Biochemist: A glutamate sits in the middle of this site on the target, a host attachment protein from Planctomycetia, facing our minibinder. Here are the sequences.

Target: MSMKAGVWIDHHKAVLIRMTSEGEEITQINSNAEKPFSSAAGSGSDGEHPKNYQSENKQEHKFMNQLNGFYDEVLKALNGADPLLILGPGEAKGEFQKRLQHQHFPARAIEIATADKMSDRQIAARVREHFEASESR

Starting binder: SLFEIINGALDGDYSKKEIKKRVKKSLKNASKKDRKKVLKIVLKLYDGKATKKEFLKLIKLVPPKYKGYLRLRLRRYIRANN

Predicted starting complex, target first:
Amino acid sequence: MSMKAGVWIDHHKAVLIRMTSEGEEITQINSNAEKPFSSAAGSGSDGEHPKNYQSENKQEHKFMNQLNGFYDEVLKALNGADPLLILGPGEAKGEFQKRLQHQHFPARAIEIATADKMSDRQIAARVREHFEASESR
Amino acid sequence: SLFEIINGALDGDYSKKEIKKRVKKSLKNASKKDRKKVLKIVLKLYDGKATKKEFLKLIKLVPPKYKGYLRLRLRRYIRANN
């Protein structure tokens, strides 16, 4: 039983496309991580941003811990995937790839590419097209 | 603002097309050469290909109240892309 998977990921969510002999499954996992600067601007307690480096460092550490928890949830849901395609905008895709390496995720064929925001349908199509194009390997 | 553009690019909140538009508007008073230089680096951030030196060049251009936060983002960026 082999599973091919793609994941589109940013700091807010991951959209997983898991493909097996039984078909294609689309799942979304939401991040609960709070961006330090946006949260500070919206919280209203001390203004638009942290007032000193110590406060900013604590908020960044909290944000990264929340992101790592989110990434661990995503990698658990991708257990058994080989090959794996990682897509996304910005820095989350690289962070997730590093987390997979740190956690010794066993897939041997992992690819990463930049992708702008897309609908779930567009993500599924992109993942299908990727694996169909690479069927010879 | 440039600060918002940098964060949006890192977070993936904007498309590449949106980044180009926002840089042009935010830096309308800068030379075309400076706008192109900024845009090039921001797009590299979006792809995970910007160097530490390039990121630092962007940090020099934001108001002082945002520099501390962006230095924290820089540390995370280096960990994720190196």
């Amino acid at each position: 039983m082999s599973m091919k998977a793609g994941v589109w990921i940013d700091h807010h969510k991951a959209v997983l496309i898991r493909m097996t002999s039984e078909g294609e499954e689309i799942t979304q996992i939401n991040s609960n991580a709070e961006k330090p600067f946006s949260s500070a601007a919206g919280s209203g307690s001390d203004g638009e941003h942290p007032k000193n480096y110590q406060s900013e460092n604590k908020q960044e550490h909290k944000f990264m811990n929340q992101l790592n928890g989110f990434y661990d949830e995503v990698l658990k849901a991708l257990n058994g995937a080989d090959p794996l395609l990682i897509l996304g905008p910005g820095e989350a895709k690289g962070e997730f790839q590093k987390r997979l390496q740190h956690q010794h995720f066993p897939a041997r064929a992992i690819e990463i590419a930049t992708a702008d925001k897309m609908s779930d349908r567009q993500i599924a199509a992109r993942v299908r097209e990727h694996f169909e194009a690479s069927e010879s390997r | 603002s440039l600060f918002e553009i940098i964060n949006g690019a890192l977070d993936g909140d904007y498309s590449k097309k949106e980044i180009k538009k926002r840089v042009k508007k935010s830096l309308k008073n800068a030379s075309k050469k400076d706008r192109k230089k900024v845009l090039k680096i921001v797009l590299k951030l979006y792809d995970g290909k910007a160097t530490k030196k390039e990121f630092l060049k962007l940090i020099k251009l934001v108001p002082p109240k945002y520099k501390g936060y962006l230095r924290l983002r820089l540390r995370r960026y280096i960990r994720a892309n190196n």

Structural biologist: That is the target's Glu91, with Glu60 and Glu95 nearby. Every structure and effect here is computed, by comparing modelled interfaces, and none is measured. Each step applies binder substitutions to the reference, the best design so far.

Biochemist: Tell me if tyrosine 66 to phenylalanine with arginine 79 to alanine compromises binding.

Structural biologist: No, predicted binding is intact, though the reference stays. Tyr66 only grazes the target's Phe37 and Glu48, whereas Phe66 rests against its His49. Position 79 brushes the target's Lys98 either way, so both original side chains seem dispensable.

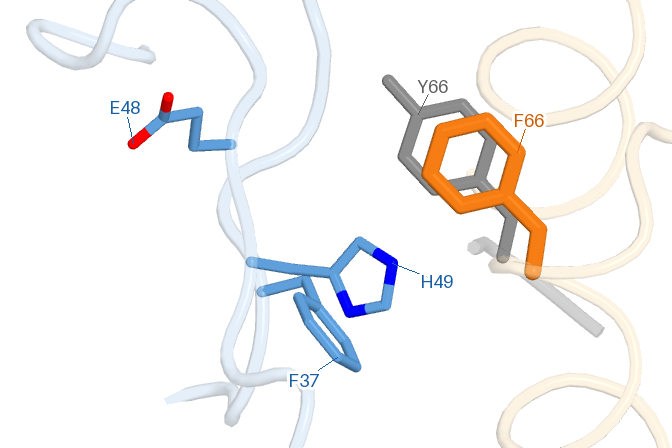
Tyrosine 66 to phenylalanine, with the old side chain gray, the new one orange and the target's Phe37, Glu48 and His49 blue. The close-ups each come from a single predicted structure, whose polar contacts are dashed; a bond that most other predictions lack is treated as absent in the text.

Biochemist: Had the binder carried glycine 12 to asparagine and tyrosine 69 to tryptophan, would it hold on more firmly?

Structural biologist: No, less firmly, by prediction, and its placement becomes uncertain. Gly12 lies close to the target's Pro89 and Gly90, and Tyr69 leans on its Pro36 and Phe37. Either larger replacement might crowd the interface.

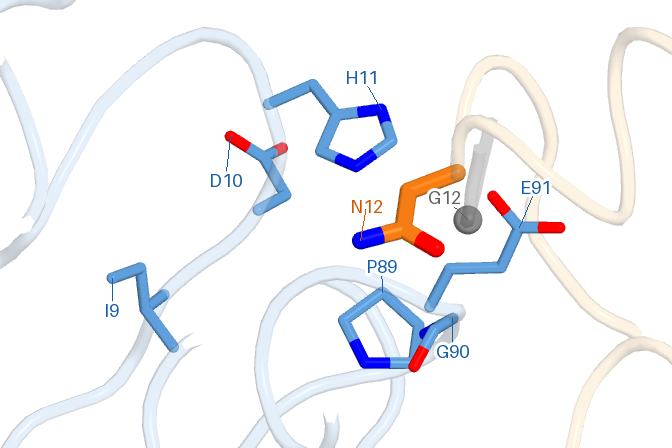
Glycine 12 to asparagine, near the target's His11, Pro89, Gly90 and Glu91.

Biochemist: Would it bind better or worse after leucine 10 to isoleucine?

Structural biologist: Worse, the model suggests, with no reliable pose. Leu10 nestles against the target's Glu91, and their backbones share a hydrogen bond. Isoleucine branches nearer the backbone, which may disturb that fit.

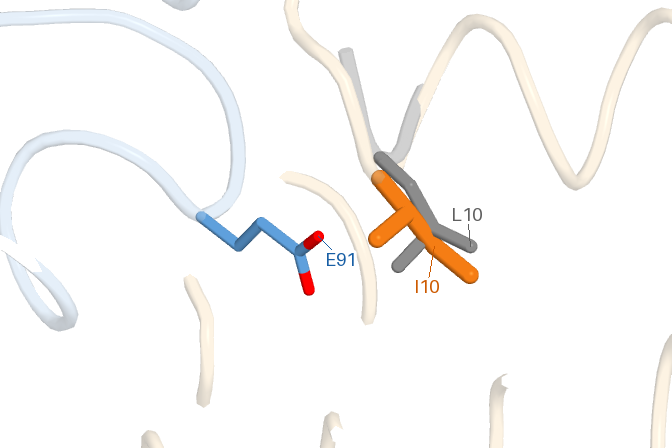
Leucine 10 to isoleucine, beside the target's Glu91.

Biochemist: Tell me whether valine 42 to isoleucine weakens binding.

Structural biologist: No, predicted binding is much the same, and the reference stands. Neither side chain, on the binder's third helix, makes lasting contact with the target.

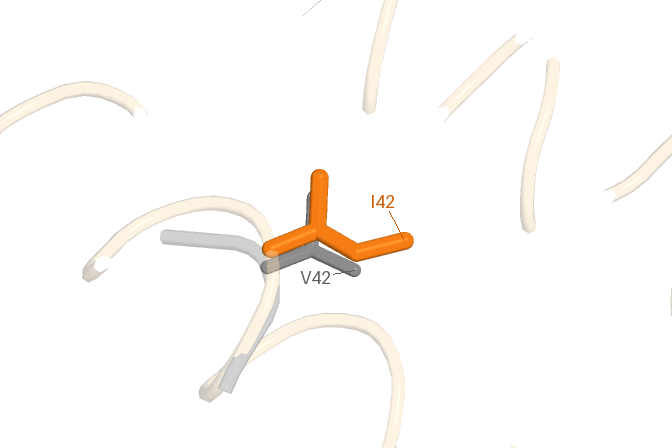
Valine 42 to isoleucine, with no target residue near enough to draw.

Biochemist: With aspartate 13 to threonine, would the grip be firmer?

Structural biologist: No, the predicted grip is looser and the pose unresolved. From a binder loop, Asp13 hydrogen-bonds to the target's His12 and forms a salt bridge with its Lys35. Neutral threonine cannot supply that charge, which probably matters.

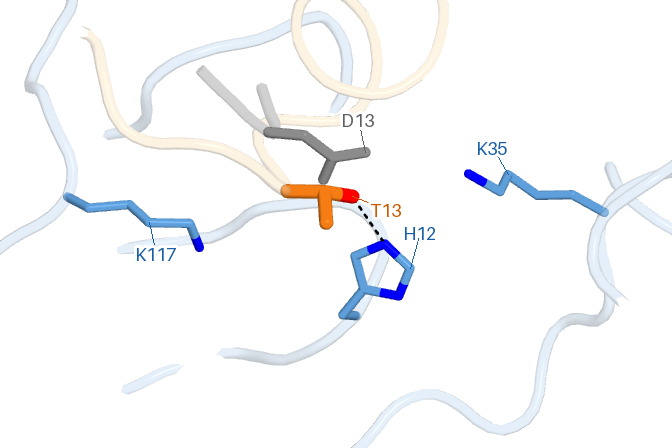
Aspartate 13 to threonine, near the target's His12, Lys35 and Lys117.

Biochemist: Is binding better or worse after alanine 9 to methionine and glycine 12 to valine?

Structural biologist: Worse in the prediction, without a dependable pose. Both small residues skim the target's Gly90, so there may be little room for bulk. Gly12 is again changed in company, so its share is unclear.

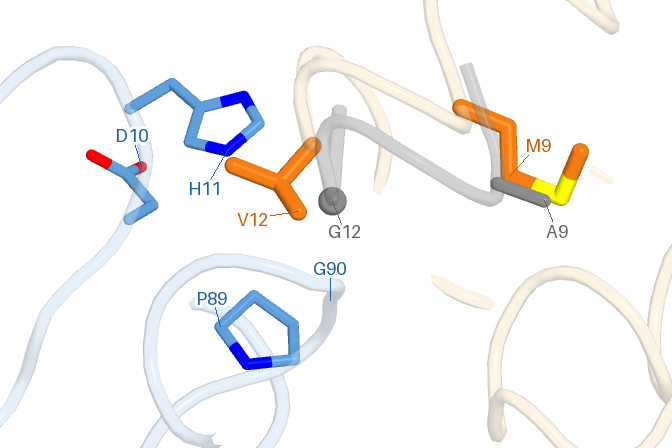
Glycine 12 to valine and alanine 9 to methionine, near the target's His11, Pro89 and Gly90.

Biochemist: Tell me if phenylalanine 3 to tyrosine with arginine 79 to phenylalanine compromises binding.

Structural biologist: It doesn't; it strengthens predicted binding, and this becomes the reference. The contacts don't explain why. Tyr3 gives up Phe3's packing on the target's Phe37, Phe79 only brushes its Lys98, and the binder's Asp11 loses a hydrogen bond to the target's His11.

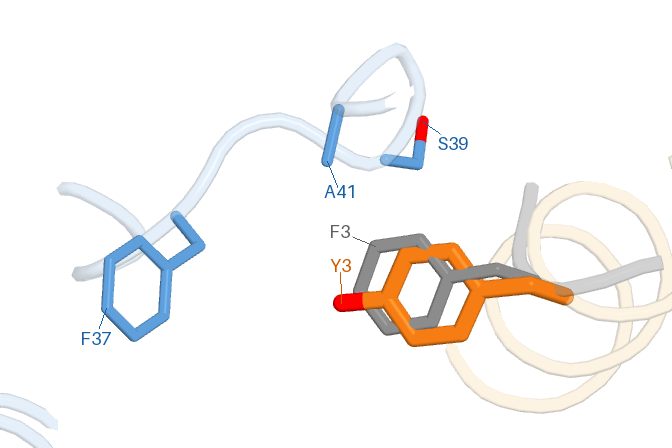
Phenylalanine 3 to tyrosine, near the target's Phe37, Ser39 and Ala41.

Biochemist: Had it carried glutamate 4 to lysine and lysine 16 to arginine, would it hold more firmly?

Structural biologist: Yes, more firmly in the model, so both are carried forward. Lys4 just reaches the target's Ser43, where Glu4 had no steady partner, and Arg16 keeps the backbone hydrogen bond to the target's Asp116. Extra positive charge may suit an acidic site, but some packing is lost elsewhere and the cause is unclear.

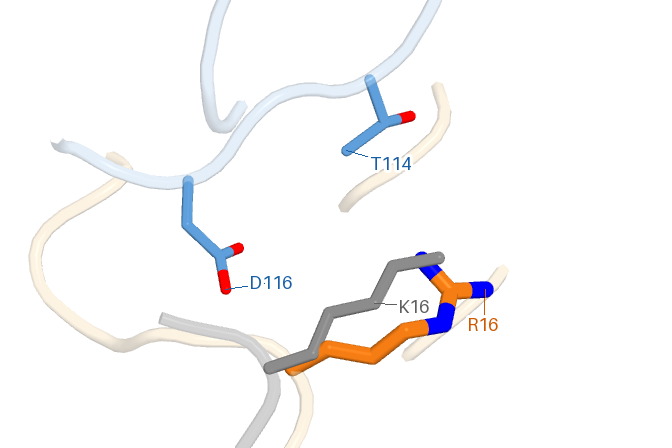
Lysine 16 to arginine, near the target's Thr114 and Asp116.

Biochemist: Better or worse after arginine 16 to lysine and alanine 80 to serine?

Structural biologist: Predicted to be worse. Position 16 still bonds to the target's Asp116 and position 80 still rests on its Glu95, so the contacts offer no explanation.

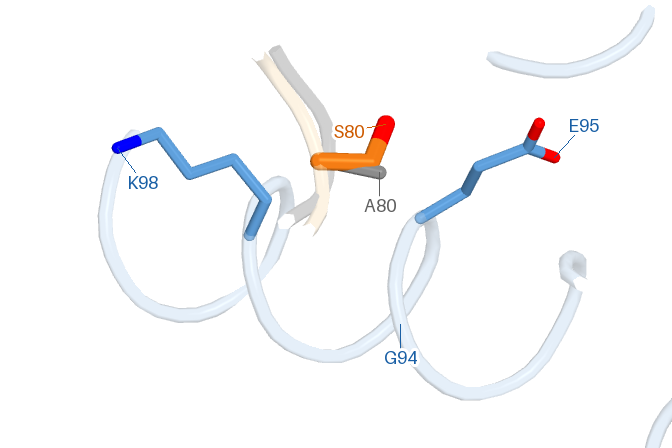
Alanine 80 to serine, near the target's Gly94, Glu95 and Lys98.

Biochemist: Tell me whether leucine 10 to tyrosine with leucine 72 to isoleucine harms binding.

Structural biologist: Yes, predicted binding suffers badly. Tyr10 adds packing on the target's His11 and Glu91, and Ile72 lies along its Tyr53, Glu56, Asn57 and Glu60, where Leu72 here only grazes Asn57. But the binder shifts, breaking the salt bridges from its Arg73 to Glu91 and its Arg76 to Glu60. Those apparently outweigh the added packing.

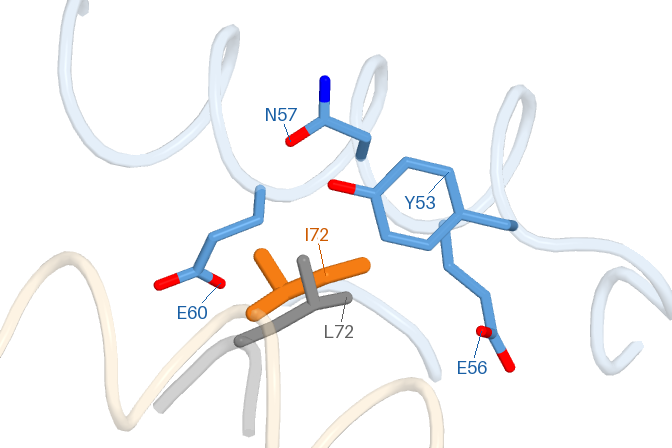
Leucine 72 to isoleucine, beside the target's Tyr53, Glu56, Asn57 and Glu60.

Biochemist: Would asparagine 7 to glutamate with aspartate 47 to asparagine give a firmer hold?

Structural biologist: No, a weaker one is predicted. Previously unengaged, position 7 gains a salt bridge to the target's Lys35, and Asn47 keeps the hydrogen bond to its Thr114. The loss is not evident from these contacts.

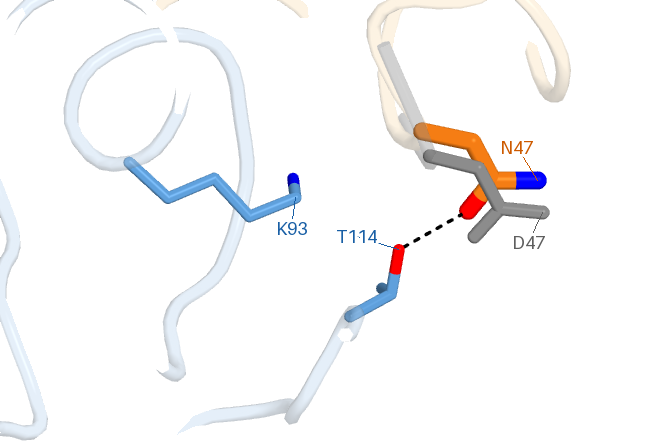
Aspartate 47 to asparagine, near the target's Lys93 and Thr114.

Biochemist: Does it bind better or worse after arginine 16 to isoleucine and arginine 76 to serine?

Structural biologist: Far worse, as modelled. Ile16 retains the backbone bond to the target's Asp116. Arg76, on the binder's fifth helix, bridges the target's Glu60, Glu91 and Glu95 while lying against its Phe63 and Met64. Short, neutral serine hardly reaches Glu60, making it the likelier cause.

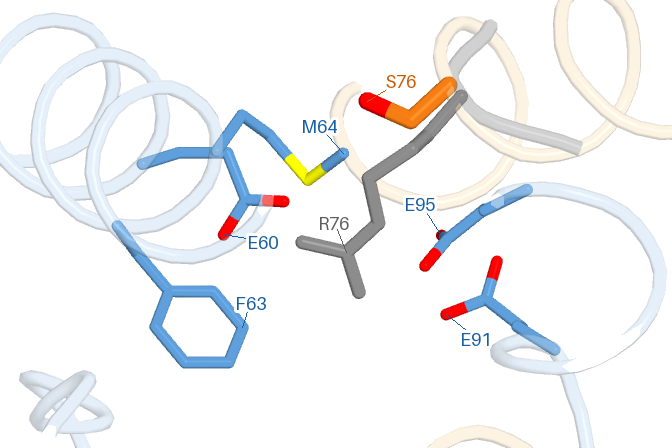
Arginine 76 to serine, near the target's Glu60, Phe63, Met64, Glu91 and Glu95.

Biochemist: Tell me if tyrosine 46 to lysine compromises binding.

Structural biologist: It doesn't; predicted binding improves, giving a new reference. Tyr46, on the third helix, covers the target's Pro89, Gly90 and Thr114 and hydrogen-bonds to its Asp116. Lys46 keeps the Thr114 packing and a backbone bond to the target's Lys93, while forming a salt bridge with Asp116 and a hydrogen bond to Pro89's backbone. A charged amine seems to suit those oxygens better than a hydroxyl does.

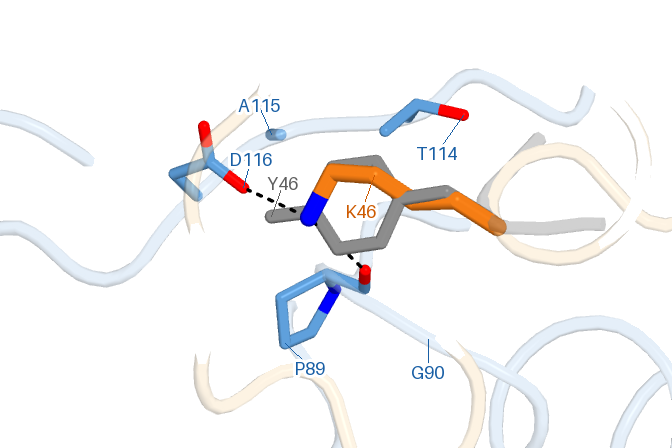
Tyrosine 46 to lysine, near the target's Pro89, Gly90, Thr114 and Asp116.

Biochemist: Had it carried lysine 46 to leucine and arginine 76 to valine, would it hold more firmly?

Structural biologist: No, far less firmly by prediction, and no trustworthy pose emerges. Neither hydrophobic replacement can form salt bridges, whether with the target's Asp116 or with its glutamate cluster. Their effects cannot be separated here.

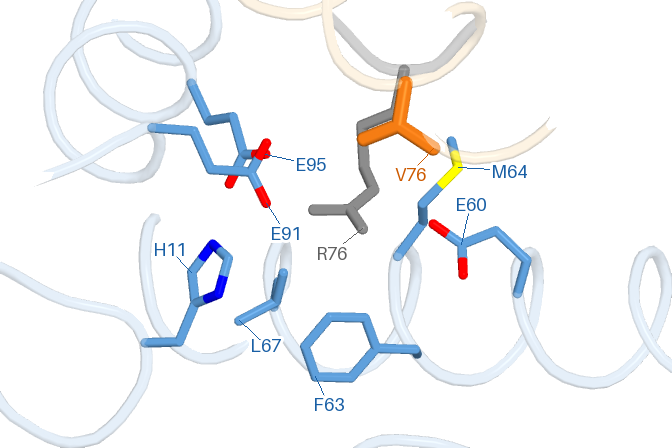
Arginine 76 to valine, laid onto the earlier design's pose, near the target's Glu60, Phe63, Met64, Glu91 and Glu95.

Biochemist: Better or worse after arginine 73 to lysine and alanine 80 to serine?

Structural biologist: Worse, the model indicates. Lys73 preserves the salt bridge to the target's Glu91 and Ser80 stays on its Glu95, though the binder's Arg76 loses its packing there. Ser80 now appears in two less favorable pairs, which is suggestive but doesn't isolate it.

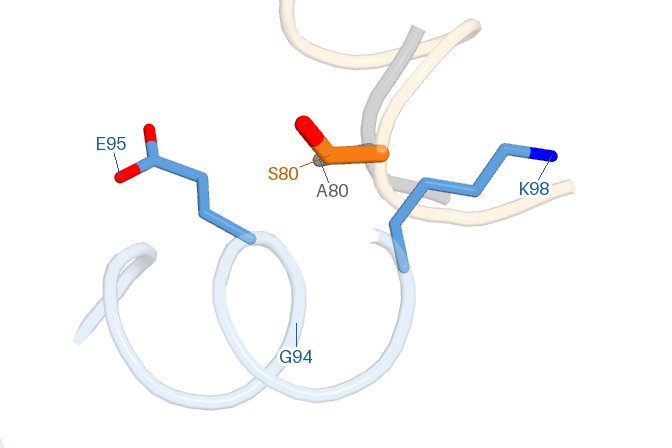
Alanine 80 to serine, beside the target's Gly94, Glu95 and Lys98.

Biochemist: Tell me whether leucine 10 to asparagine with alanine 80 to tyrosine weakens binding.

Structural biologist: Yes, predicted binding falls sharply. Asn10 keeps leucine's contacts with the target's Glu91. Tyr80 reaches beyond the target's Glu95 to its Asn68, Tyr71 and Lys98, but the binder moves, and its Phe79 leaves the target's His102. The ring may be too large to fit without displacing the helix.

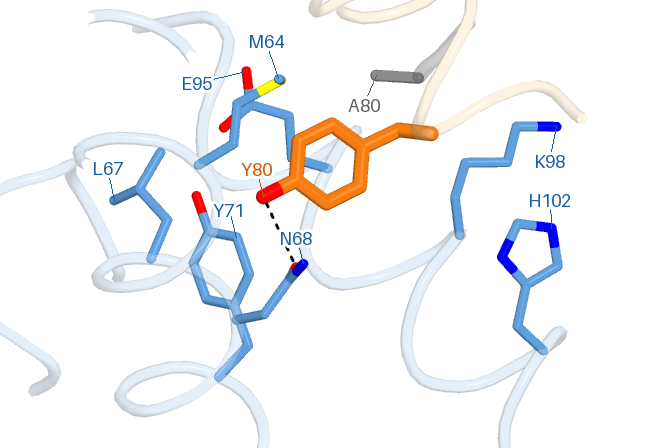
Alanine 80 to tyrosine, near the target's Asn68, Tyr71, Glu95 and Lys98.

Biochemist: With arginine 76 to phenylalanine, would the hold be firmer?

Structural biologist: No, the predicted hold is much weaker. The ring still meets the target's Phe63 and Met64, but the glutamate salt bridges vanish, the pose shifts, and the binder's Leu72 loses the target's Glu56 and Asn57. As a lone substitution, it suggests packing cannot replace arginine's charge.

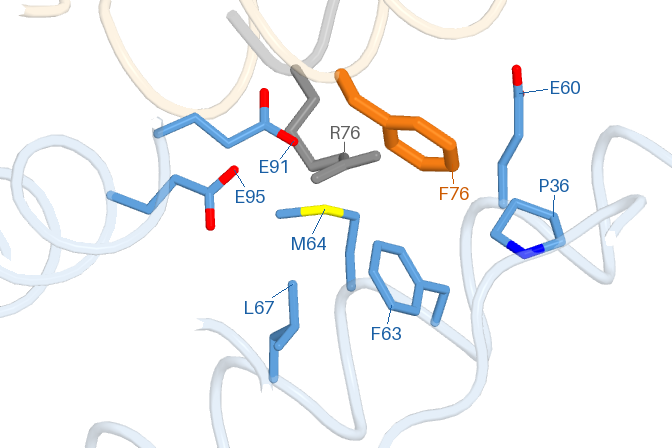
Arginine 76 to phenylalanine, near the target's Glu60, Phe63, Met64, Glu91 and Glu95.

Biochemist: Would it bind better or worse after lysine 46 to arginine?

Structural biologist: Worse, according to the prediction. Arg46 keeps the salt bridge to the target's Asp116 but loses the bond to its Pro89 backbone and the packing on its Thr114. Charge alone seems insufficient; lysine's compact tip probably fits better.

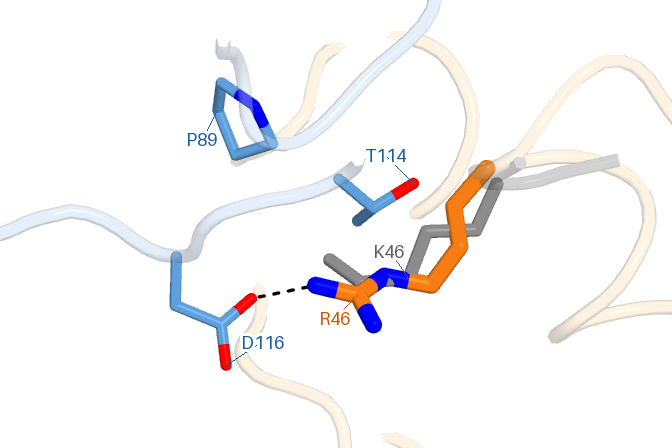
Lysine 46 to arginine, near the target's Pro89, Thr114 and Asp116.

Biochemist: Which design is best overall?

Structural biologist: The reference carrying Tyr3, Lys4, Arg16, Lys46 and Phe79. Its interface is confidently modelled, and it is predicted to bind far better than the start.

Final binder: SLYKIINGALDGDYSRKEIKKRVKKSLKNASKKDRKKVLKIVLKLKDGKATKKEFLKLIKLVPPKYKGYLRLRLRRYIFANN

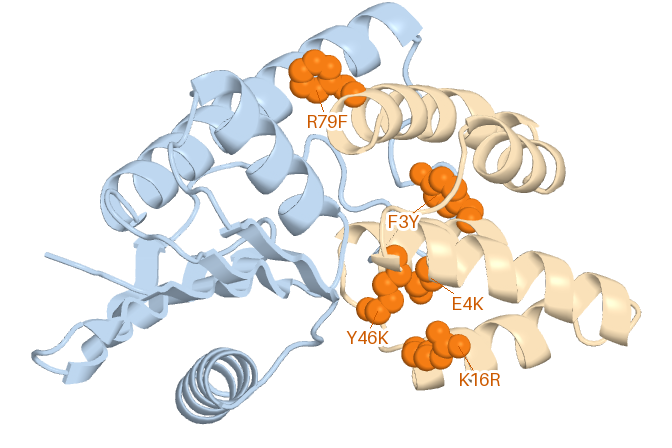
The final complex, with the target pale blue, the binder pale orange and the side chains that differ from the start as orange spheres.

Biochemist: So what does this target want from a binder?

Structural biologist: The predictions favor well-fitted positive side chains: Arg76 among the target's Glu60, Glu91 and Glu95, supported by Arg73, and Lys46 between the target's Pro89 and Asp116. They also favor keeping the binder's Leu10 against Glu91 and an aspartate at 13. More tentatively, since the evidence comes from pairs, they favor small residues at binder positions 9, 12 and 80, with Leu72 and Phe79 resting on the target's helices. Avoid a neutral residue at 76, arginine at 46, isoleucine at 10, and extra packing that shifts the binder off its salt bridges.